# Shaping a minibinder against a bacterial HD-GYP domain-containing protein

The starting design is a minibinder of 94 residues that rests two helices against a largely helical target, a bacterial HD-GYP domain-containing protein. Every structure here, and every gain, loss or tie in binding, is computed rather than measured.

Target sequence: MGLTIDEMSIQAKAMAIADVFEALTARDRPYKDGKALSVAMRIMGFMKNDAHVDPFLFELFVQEKIYLKYAEEYLTPEQLDMD

Starting binder sequence: SRRLAHKLRIAVLKMDALLVVLPRRIAALEARAGDPRAARRARALKELRRIAVRVGENLRRRFAAAQVETAREEREERRREREEGGGGRHARHQ

The binder's first helix makes most of the contacts. At one end, its Arg3, Lys7 and Arg9 form salt bridges with the target's Glu22, Asp19 and Glu73. Further along, its Ile10, Leu13, Lys14, Ala17, Leu18 and Val21 lie across a mostly nonpolar target surface that includes Phe21, Leu60 and Ile66. The second helix runs past the target's Glu7, Ile10 and Gln11.

All changes are made in the binder. Each mutant is built from, and compared with, the current lead, meaning the best design so far.

## 1. Ala17Thr

Does Ala17Thr help or harm predicted binding? It harms it, and the starting design stays.

The binder's Ala17, in the first helix, nestles against the target's Leu60, Glu64 and Ile66. With threonine, the binder cannot be placed reliably. A larger side chain that branches close to the backbone may not fit here.

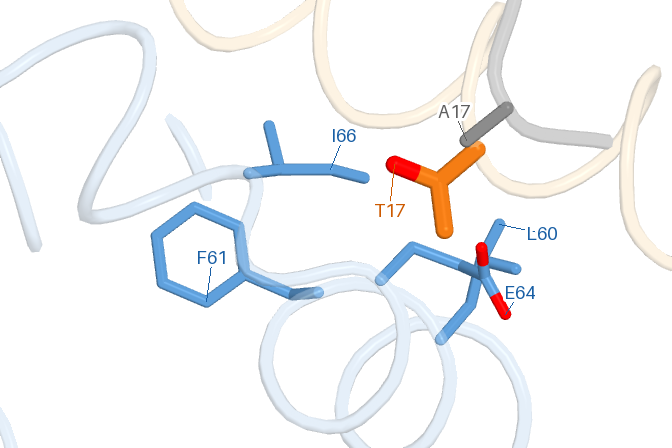
Ala17Thr is overlaid on the earlier pose near target Leu60, Glu64 and Ile66, with the old side chain gray, the new one orange and target residues blue. Dashes in these pictures mark polar contacts in a single prediction; the text counts only contacts that most of the models share.

## 2. Glu47Arg/Ile51Met

With Glu47Arg/Ile51Met, would the binder hold the target more firmly? Yes, by prediction, and this mutant becomes the current lead.

Both positions lie in the second helix. Glu47 has no lasting contact, whereas Arg47 forms a salt bridge with the target's Asp6. Met51 keeps isoleucine's packing on target Glu7 and Ile10 and also reaches Asp6, while binder Arg54 gains contact with target Met1. A positive charge and a flexible side chain both plausibly suit this acidic patch, but their contributions cannot be separated.

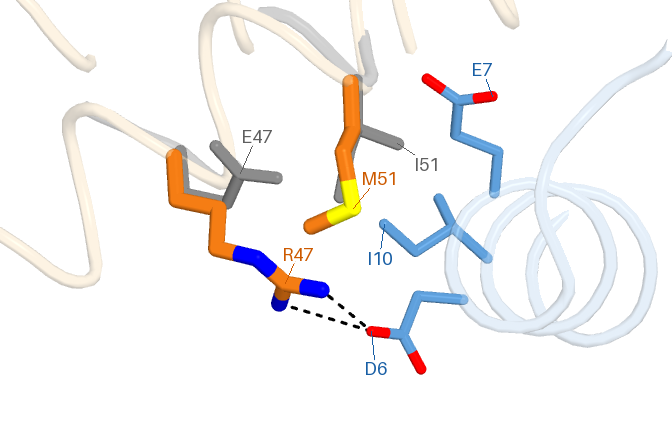
Glu47Arg and Ile51Met are shown with target Asp6, Glu7 and Ile10.

## 3. Lys7Arg/Val55Ile

Is Lys7Arg/Val55Ile likely to make the binder stickier? No, it is predicted to be far less sticky, and is dropped.

Binder Lys7 pairs with the target's Asp19 and lies against its Ala18 and Glu22. Binder Val55 rests on target Glu7 and Gln11. The mutant has no dependable placement. Both changes keep the chemistry but add bulk, so crowding at either site is possible.

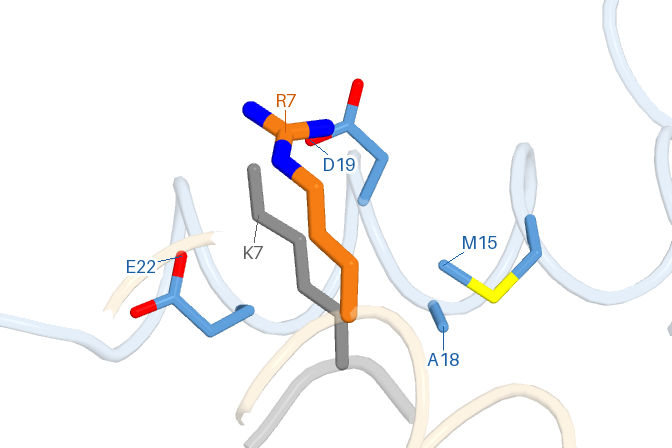
Lys7Arg is overlaid on the earlier pose beside target Ala18, Asp19 and Glu22.

## 4. Arg3Gln/Asn58Ser

Does Arg3Gln/Asn58Ser strengthen or weaken the modelled binding? It weakens it greatly, so the current lead stands.

Binder Arg3 forms a salt bridge with target Glu22, and binder Asn58 touches target Leu3 and hydrogen-bonds to Gln11. Glutamine lacks the charge for the salt bridge, and serine may be too short for the hydrogen bond. Either loss could matter, but the mutant's position is too uncertain to tell.

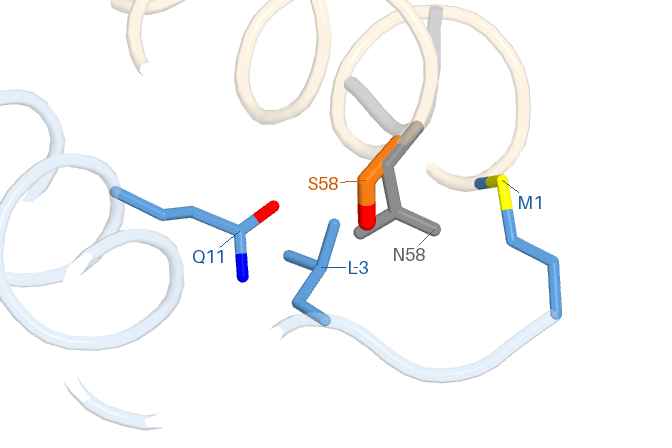
Asn58Ser is overlaid on the earlier pose near target Met1, Leu3 and Gln11.

## 5. Lys7Asp

Would the binder grip more tightly with Lys7Asp? No, the predicted grip is far looser, and lysine stays.

No convincing complex emerges. The change puts a negative charge beside the target's Asp19 and Glu22, probably trading a salt bridge for repulsion. Since the mutant with arginine here also fares badly, albeit with a second change, the site may want lysine's shape as well as its charge.

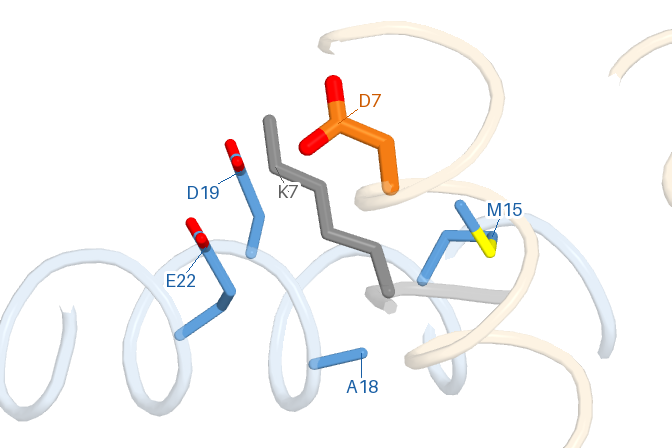
Lys7Asp is overlaid on the earlier pose among target Ala18, Asp19 and Glu22.

## 6. Leu8Gln/Arg61Gln

Should we expect a stickier binder from Leu8Gln/Arg61Gln? No, the model makes it much less sticky, and neither change is kept.

Binder Leu8 lies against the target's Met15, while binder Arg61 only grazes target Met1. The mutant finds no clear resting place. A polar amide is a poorer partner for methionine than leucine is, which makes position 8 a suspect, though losing the arginine may also count.

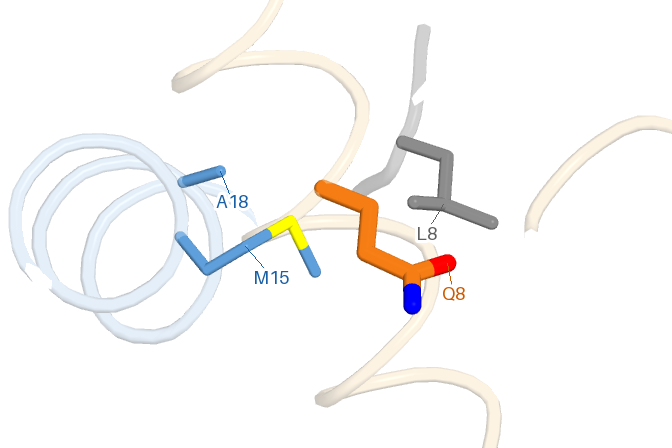
Leu8Gln is overlaid on the earlier pose next to target Met15 and Ala18.

## 7. Val21Leu

Is Val21Leu a help or a hindrance to computed binding? It is a large hindrance, so valine remains.

Binder Val21, in the first helix, sits against the target's Leu60 and Glu64. Leucine is also nonpolar, yet it leaves the binder's placement in doubt. The likeliest reading is that the longer side chain lacks room.

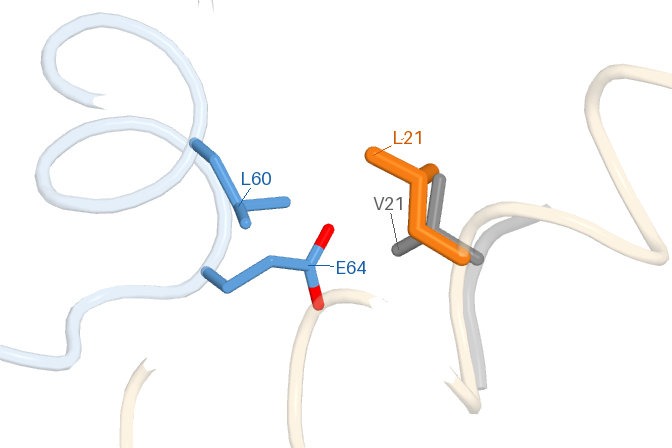
Val21Leu is overlaid on the earlier pose beside target Leu60 and Glu64.

## 8. Arg3Leu

With Arg3Leu, would the binder hang on more firmly? No, the prediction is a much weaker hold, and the change is discarded.

Leucine cannot reproduce arginine's salt bridge with the target's Glu22, and no trustworthy arrangement is found. This time position 3 is altered alone. As with glutamine, the positive charge is gone, which suggests that this pairing helps anchor the start of the first helix.

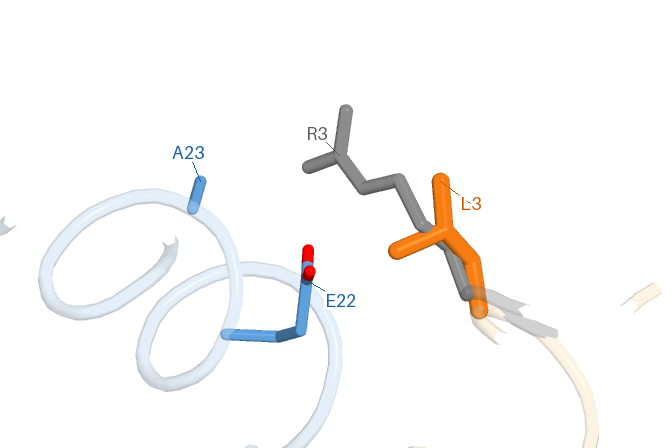
Arg3Leu is shown with target Glu22 and Ala23.

## 9. Ala17Val

Is Ala17Val likely to increase stickiness? No, predicted binding falls, and alanine is retained.

The binder adopts a different pose. Val17 still touches the target's Ile66, but meets its Ala14 and Phe61 instead of Leu60 and Glu64. Valine is shaped like threonine without the hydroxyl, so the two results together point to size or branching more than polarity.

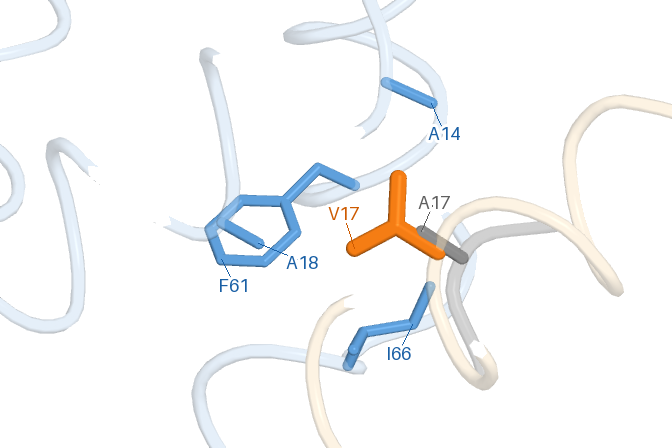
Ala17Val is shown with the old binder overlaid on the new pose, near target Ala14, Phe61 and Ile66.

## 10. Leu8Trp/Leu13Phe

Does Leu8Trp/Leu13Phe help or harm the predicted interaction? It harms it severely, and both leucines stay.

These first-helix positions keep their partners: Trp8 lies on target Met15, and Phe13 on target Ile66 and Lys69. Nearby, binder Lys7 loses target Ala18, and binder Lys14 loses target Leu57 while gaining a hydrogen bond to the backbone of target Ala14. One or both rings may disturb how the helix sits.

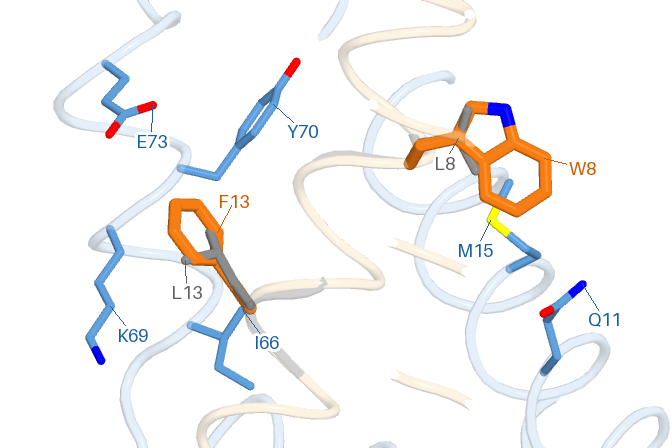
Leu8Trp and Leu13Phe are shown with target Met15, Ile66, Lys69 and Tyr70.

## 11. Leu8Phe

Would Leu8Phe give the binder a firmer hold? No, the computed hold is weaker, so the current lead is unchanged.

Phenylalanine contacts the target's Met15 just as leucine does, and target Met1 switches from binder Arg54 to binder Asn58. These contacts do not explain the decline. Taken with the glutamine and tryptophan mutants, it hints that position 8 prefers a medium-sized aliphatic side chain.

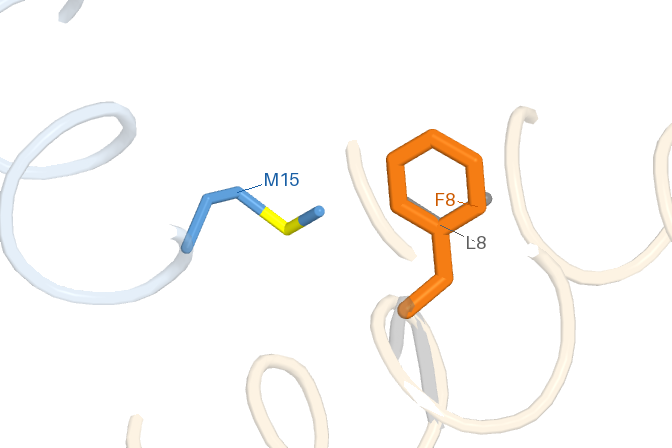
Leu8Phe is shown beside target Met15.

## 12. Lys7Pro/Ile10His

Is the binder likely to be stickier with Lys7Pro/Ile10His? No, it is modelled as far less sticky, and the pair is set aside.

The complex is too uncertain to read. Proline removes the charge that pairs with target Asp19 and tends to break helices. Histidine puts a polar ring where binder Ile10 fits against target Ala18, Phe21 and Tyr70. Either change could be responsible.

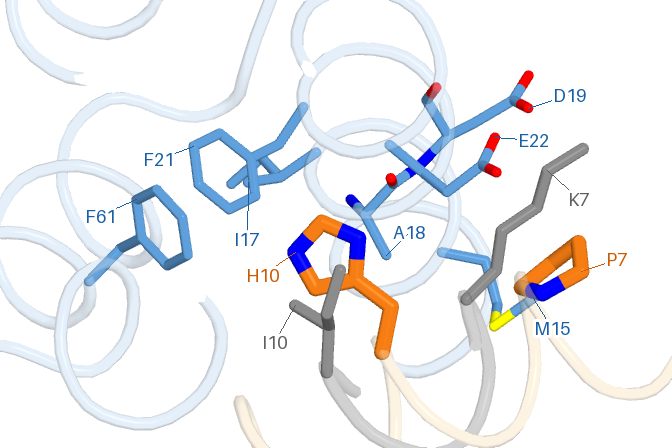
Lys7Pro and Ile10His are overlaid on the earlier pose near target Ala18, Asp19, Phe21 and Glu22.

## 13. His6Tyr/Val55Asn

Does His6Tyr/Val55Asn improve or impair predicted binding? It impairs it sharply, and neither change goes forward.

Binder His6 lies against the target's Tyr70 and Tyr74, and binder Val55 against its Glu7 and Gln11. The mutant does not settle into a credible position. Tyrosine brings a larger ring, and asparagine replaces a nonpolar contact with an amide, but this mutant cannot distinguish their effects.

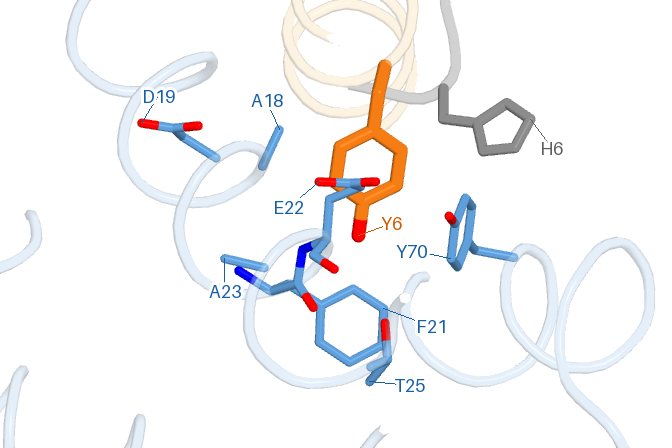
His6Tyr is overlaid on the earlier pose near target Phe21, Glu22 and Tyr70.

## 14. His6Arg/Val20Arg

With His6Arg/Val20Arg, would the binder cling more firmly? Yes, the model says so, and this mutant becomes the current lead.

Arg6 keeps histidine's contacts with the target's Tyr70 and Tyr74, and its flat, charged tip is well suited to aromatic neighbors. Further along the first helix, Val20 has no consistent partner, but Arg20 forms a salt bridge with target Glu64. Binder Arg54 loses touch with target Met1. The new bridge is an appealing explanation, though neither change is tested alone.

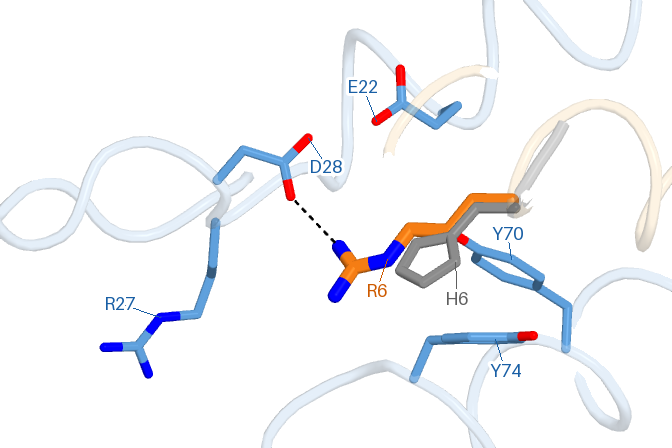
His6Arg is shown with target Glu22, Tyr70 and Tyr74.

## 15. Arg3His/Asn58Trp

Is Arg3His/Asn58Trp likely to make the binder stickier? No, it is expected to be less sticky, and is not kept.

His3 still reaches the target's Glu22, but with a hydrogen bond in place of the salt bridge. Trp58 touches target Leu3 and Gln11 without asparagine's hydrogen bond. Binder Val55 gains target Ile10, while binder Leu59 loses target Gln11. Both changes give up a polar interaction, and either may contribute.

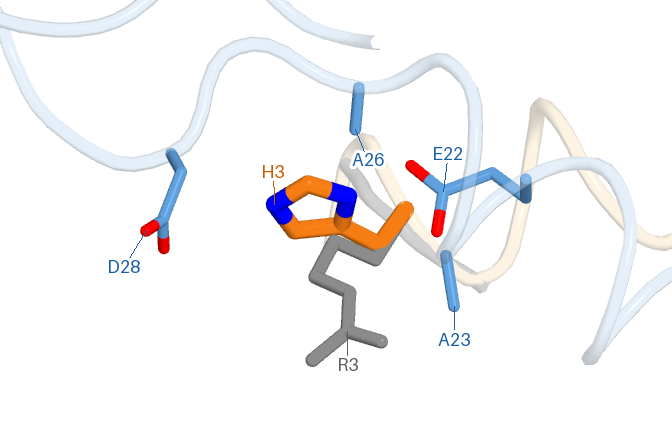
Arg3His is shown near target Glu22 and Ala23.

## 16. Arg6Tyr

Does Arg6Tyr help or hurt in the model? It hurts predicted binding a great deal, so arginine stays.

Tyrosine touches the target's Tyr70 but not its Tyr74. Binder Leu13 also loses target Tyr70, although binder Ala11 gains target Ala14. Histidine and arginine at position 6 each contact both tyrosines, so spanning the pair may be what matters.

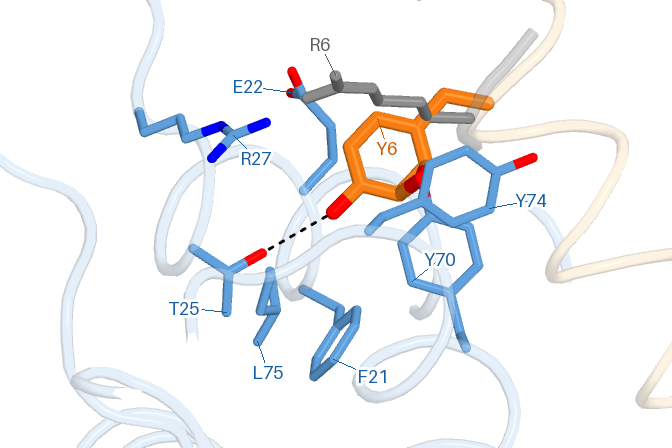
Arg6Tyr is shown with target Phe21, Glu22, Tyr70 and Tyr74.

## 17. Met51Arg

Would the binder hold on more tightly with Met51Arg? No, less tightly by prediction, and methionine is retained.

Arginine keeps the packing on the target's Asp6, Glu7 and Ile10 and adds a salt bridge with Asp6, so the contacts alone do not account for the loss. Perhaps another positive charge between binder Arg47 and Arg54, close to nonpolar target Ile10, costs more than the bridge returns.

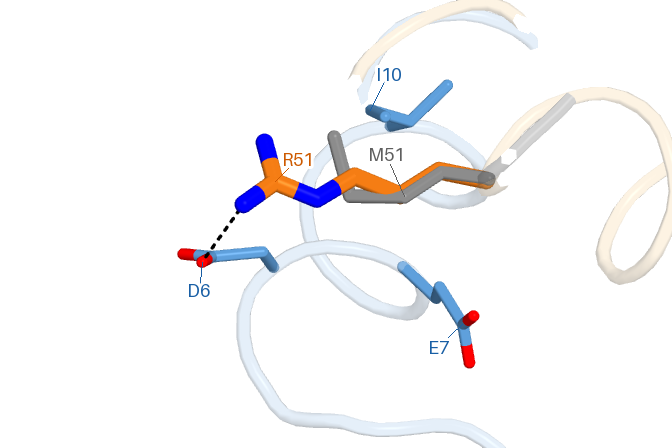
Met51Arg is shown with target Asp6, Glu7 and Ile10.

## 18. Lys14Leu

Is Lys14Leu likely to yield a stickier binder? Yes, predicted binding improves, and this mutant becomes the current lead.

Binder Lys14 lies among the target's nonpolar Ala14, Leu57, Phe61 and Ile66, with no salt bridge. Leucine touches Ile17 instead of Leu57 and keeps the rest. Binder Ala11 gains target Ala14, while binder Ile10 and Leu13 lose target Phe61 and Tyr70, respectively. The benefit probably comes from filling a greasy pocket without burying an unpaired charge.

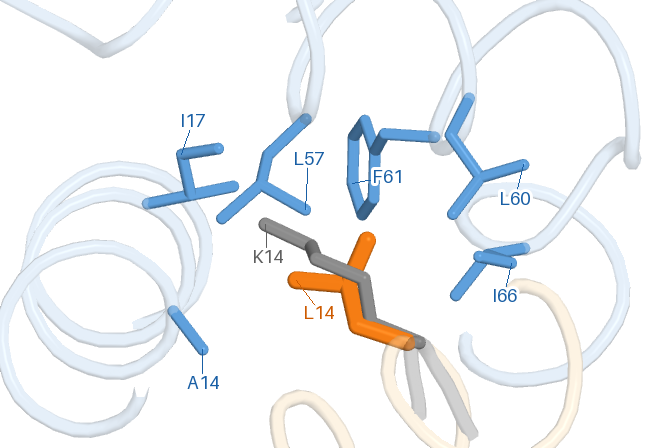
Lys14Leu is shown among target Ala14, Ile17, Leu57, Phe61 and Ile66.

## 19. Met51Tyr

Does Met51Tyr help or harm computed binding? Neither, really, so the current lead keeps methionine.

Tyrosine covers the same target residues, Asp6, Glu7 and Ile10, and adds a hydrogen bond to Asp6. The position evidently has room for a ring. As with arginine, though, an extra polar link to Asp6 brings no predicted gain.

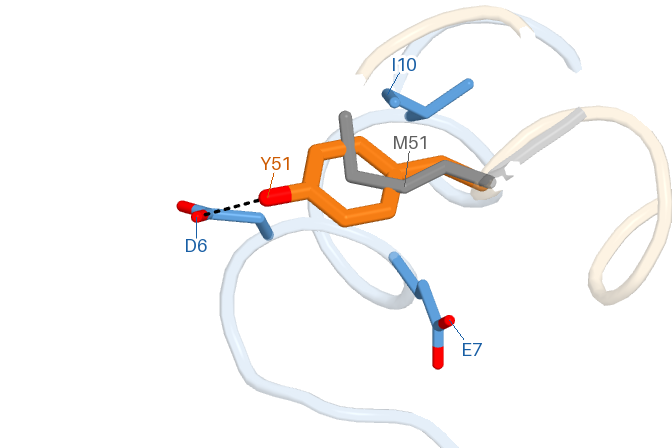
Met51Tyr is shown with target Asp6, Glu7 and Ile10.

## The best design

The best design carries His6Arg/Lys14Leu/Val20Arg/Glu47Arg/Ile51Met. It is predicted to bind far better than the starting design, and its interface is modelled with confidence. The salt bridge between binder Arg47 and target Asp6 is not among its steady contacts.

Final binder sequence: SRRLARKLRIAVLLMDALLRVLPRRIAALEARAGDPRAARRARALKRLRRMAVRVGENLRRRFAAAQVETAREEREERRREREEGGGGRHARHQ

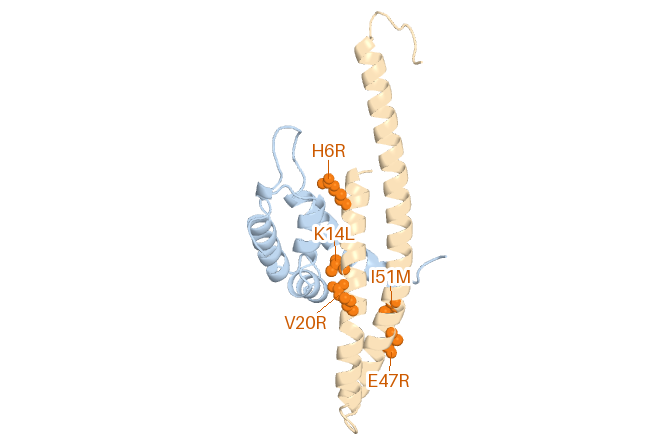
The whole final complex is shown with the target pale blue, the binder pale orange and the side chains that differ from the start as orange spheres.

## What this target wants from a binder

The predictions favor a nonpolar center on the binder's first helix. Leu14 fills the pocket formed by target Ala14, Ile17, Phe61 and Ile66, supported by binder Ile10, Leu13 and Leu18. Close fit appears to matter: alanine is preferred at 17, valine at 21, and leucine at 8, facing target Met15.

Around that center, they favor positive side chains. Binder Arg3, Lys7, Arg9 and Arg20 pair with target Glu22, Asp19, Glu73 and Glu64, while binder Arg6 spans target Tyr70 and Tyr74. Single changes support the choices at 3, 6 and 7 most directly.

On the second helix, the favored design has an uncharged side chain at 51, where methionine and tyrosine do about equally well. Its Arg54, Val55 and Asn58 engage target Glu7 and Gln11, though none is tested alone.

The predictions disfavor extra bulk at binder positions 8, 17 and 21, loss of the positive charge at 3 or 7, tyrosine at 6, lysine at 14 and arginine at 51. An added salt bridge or hydrogen bond does not by itself guarantee stronger predicted binding.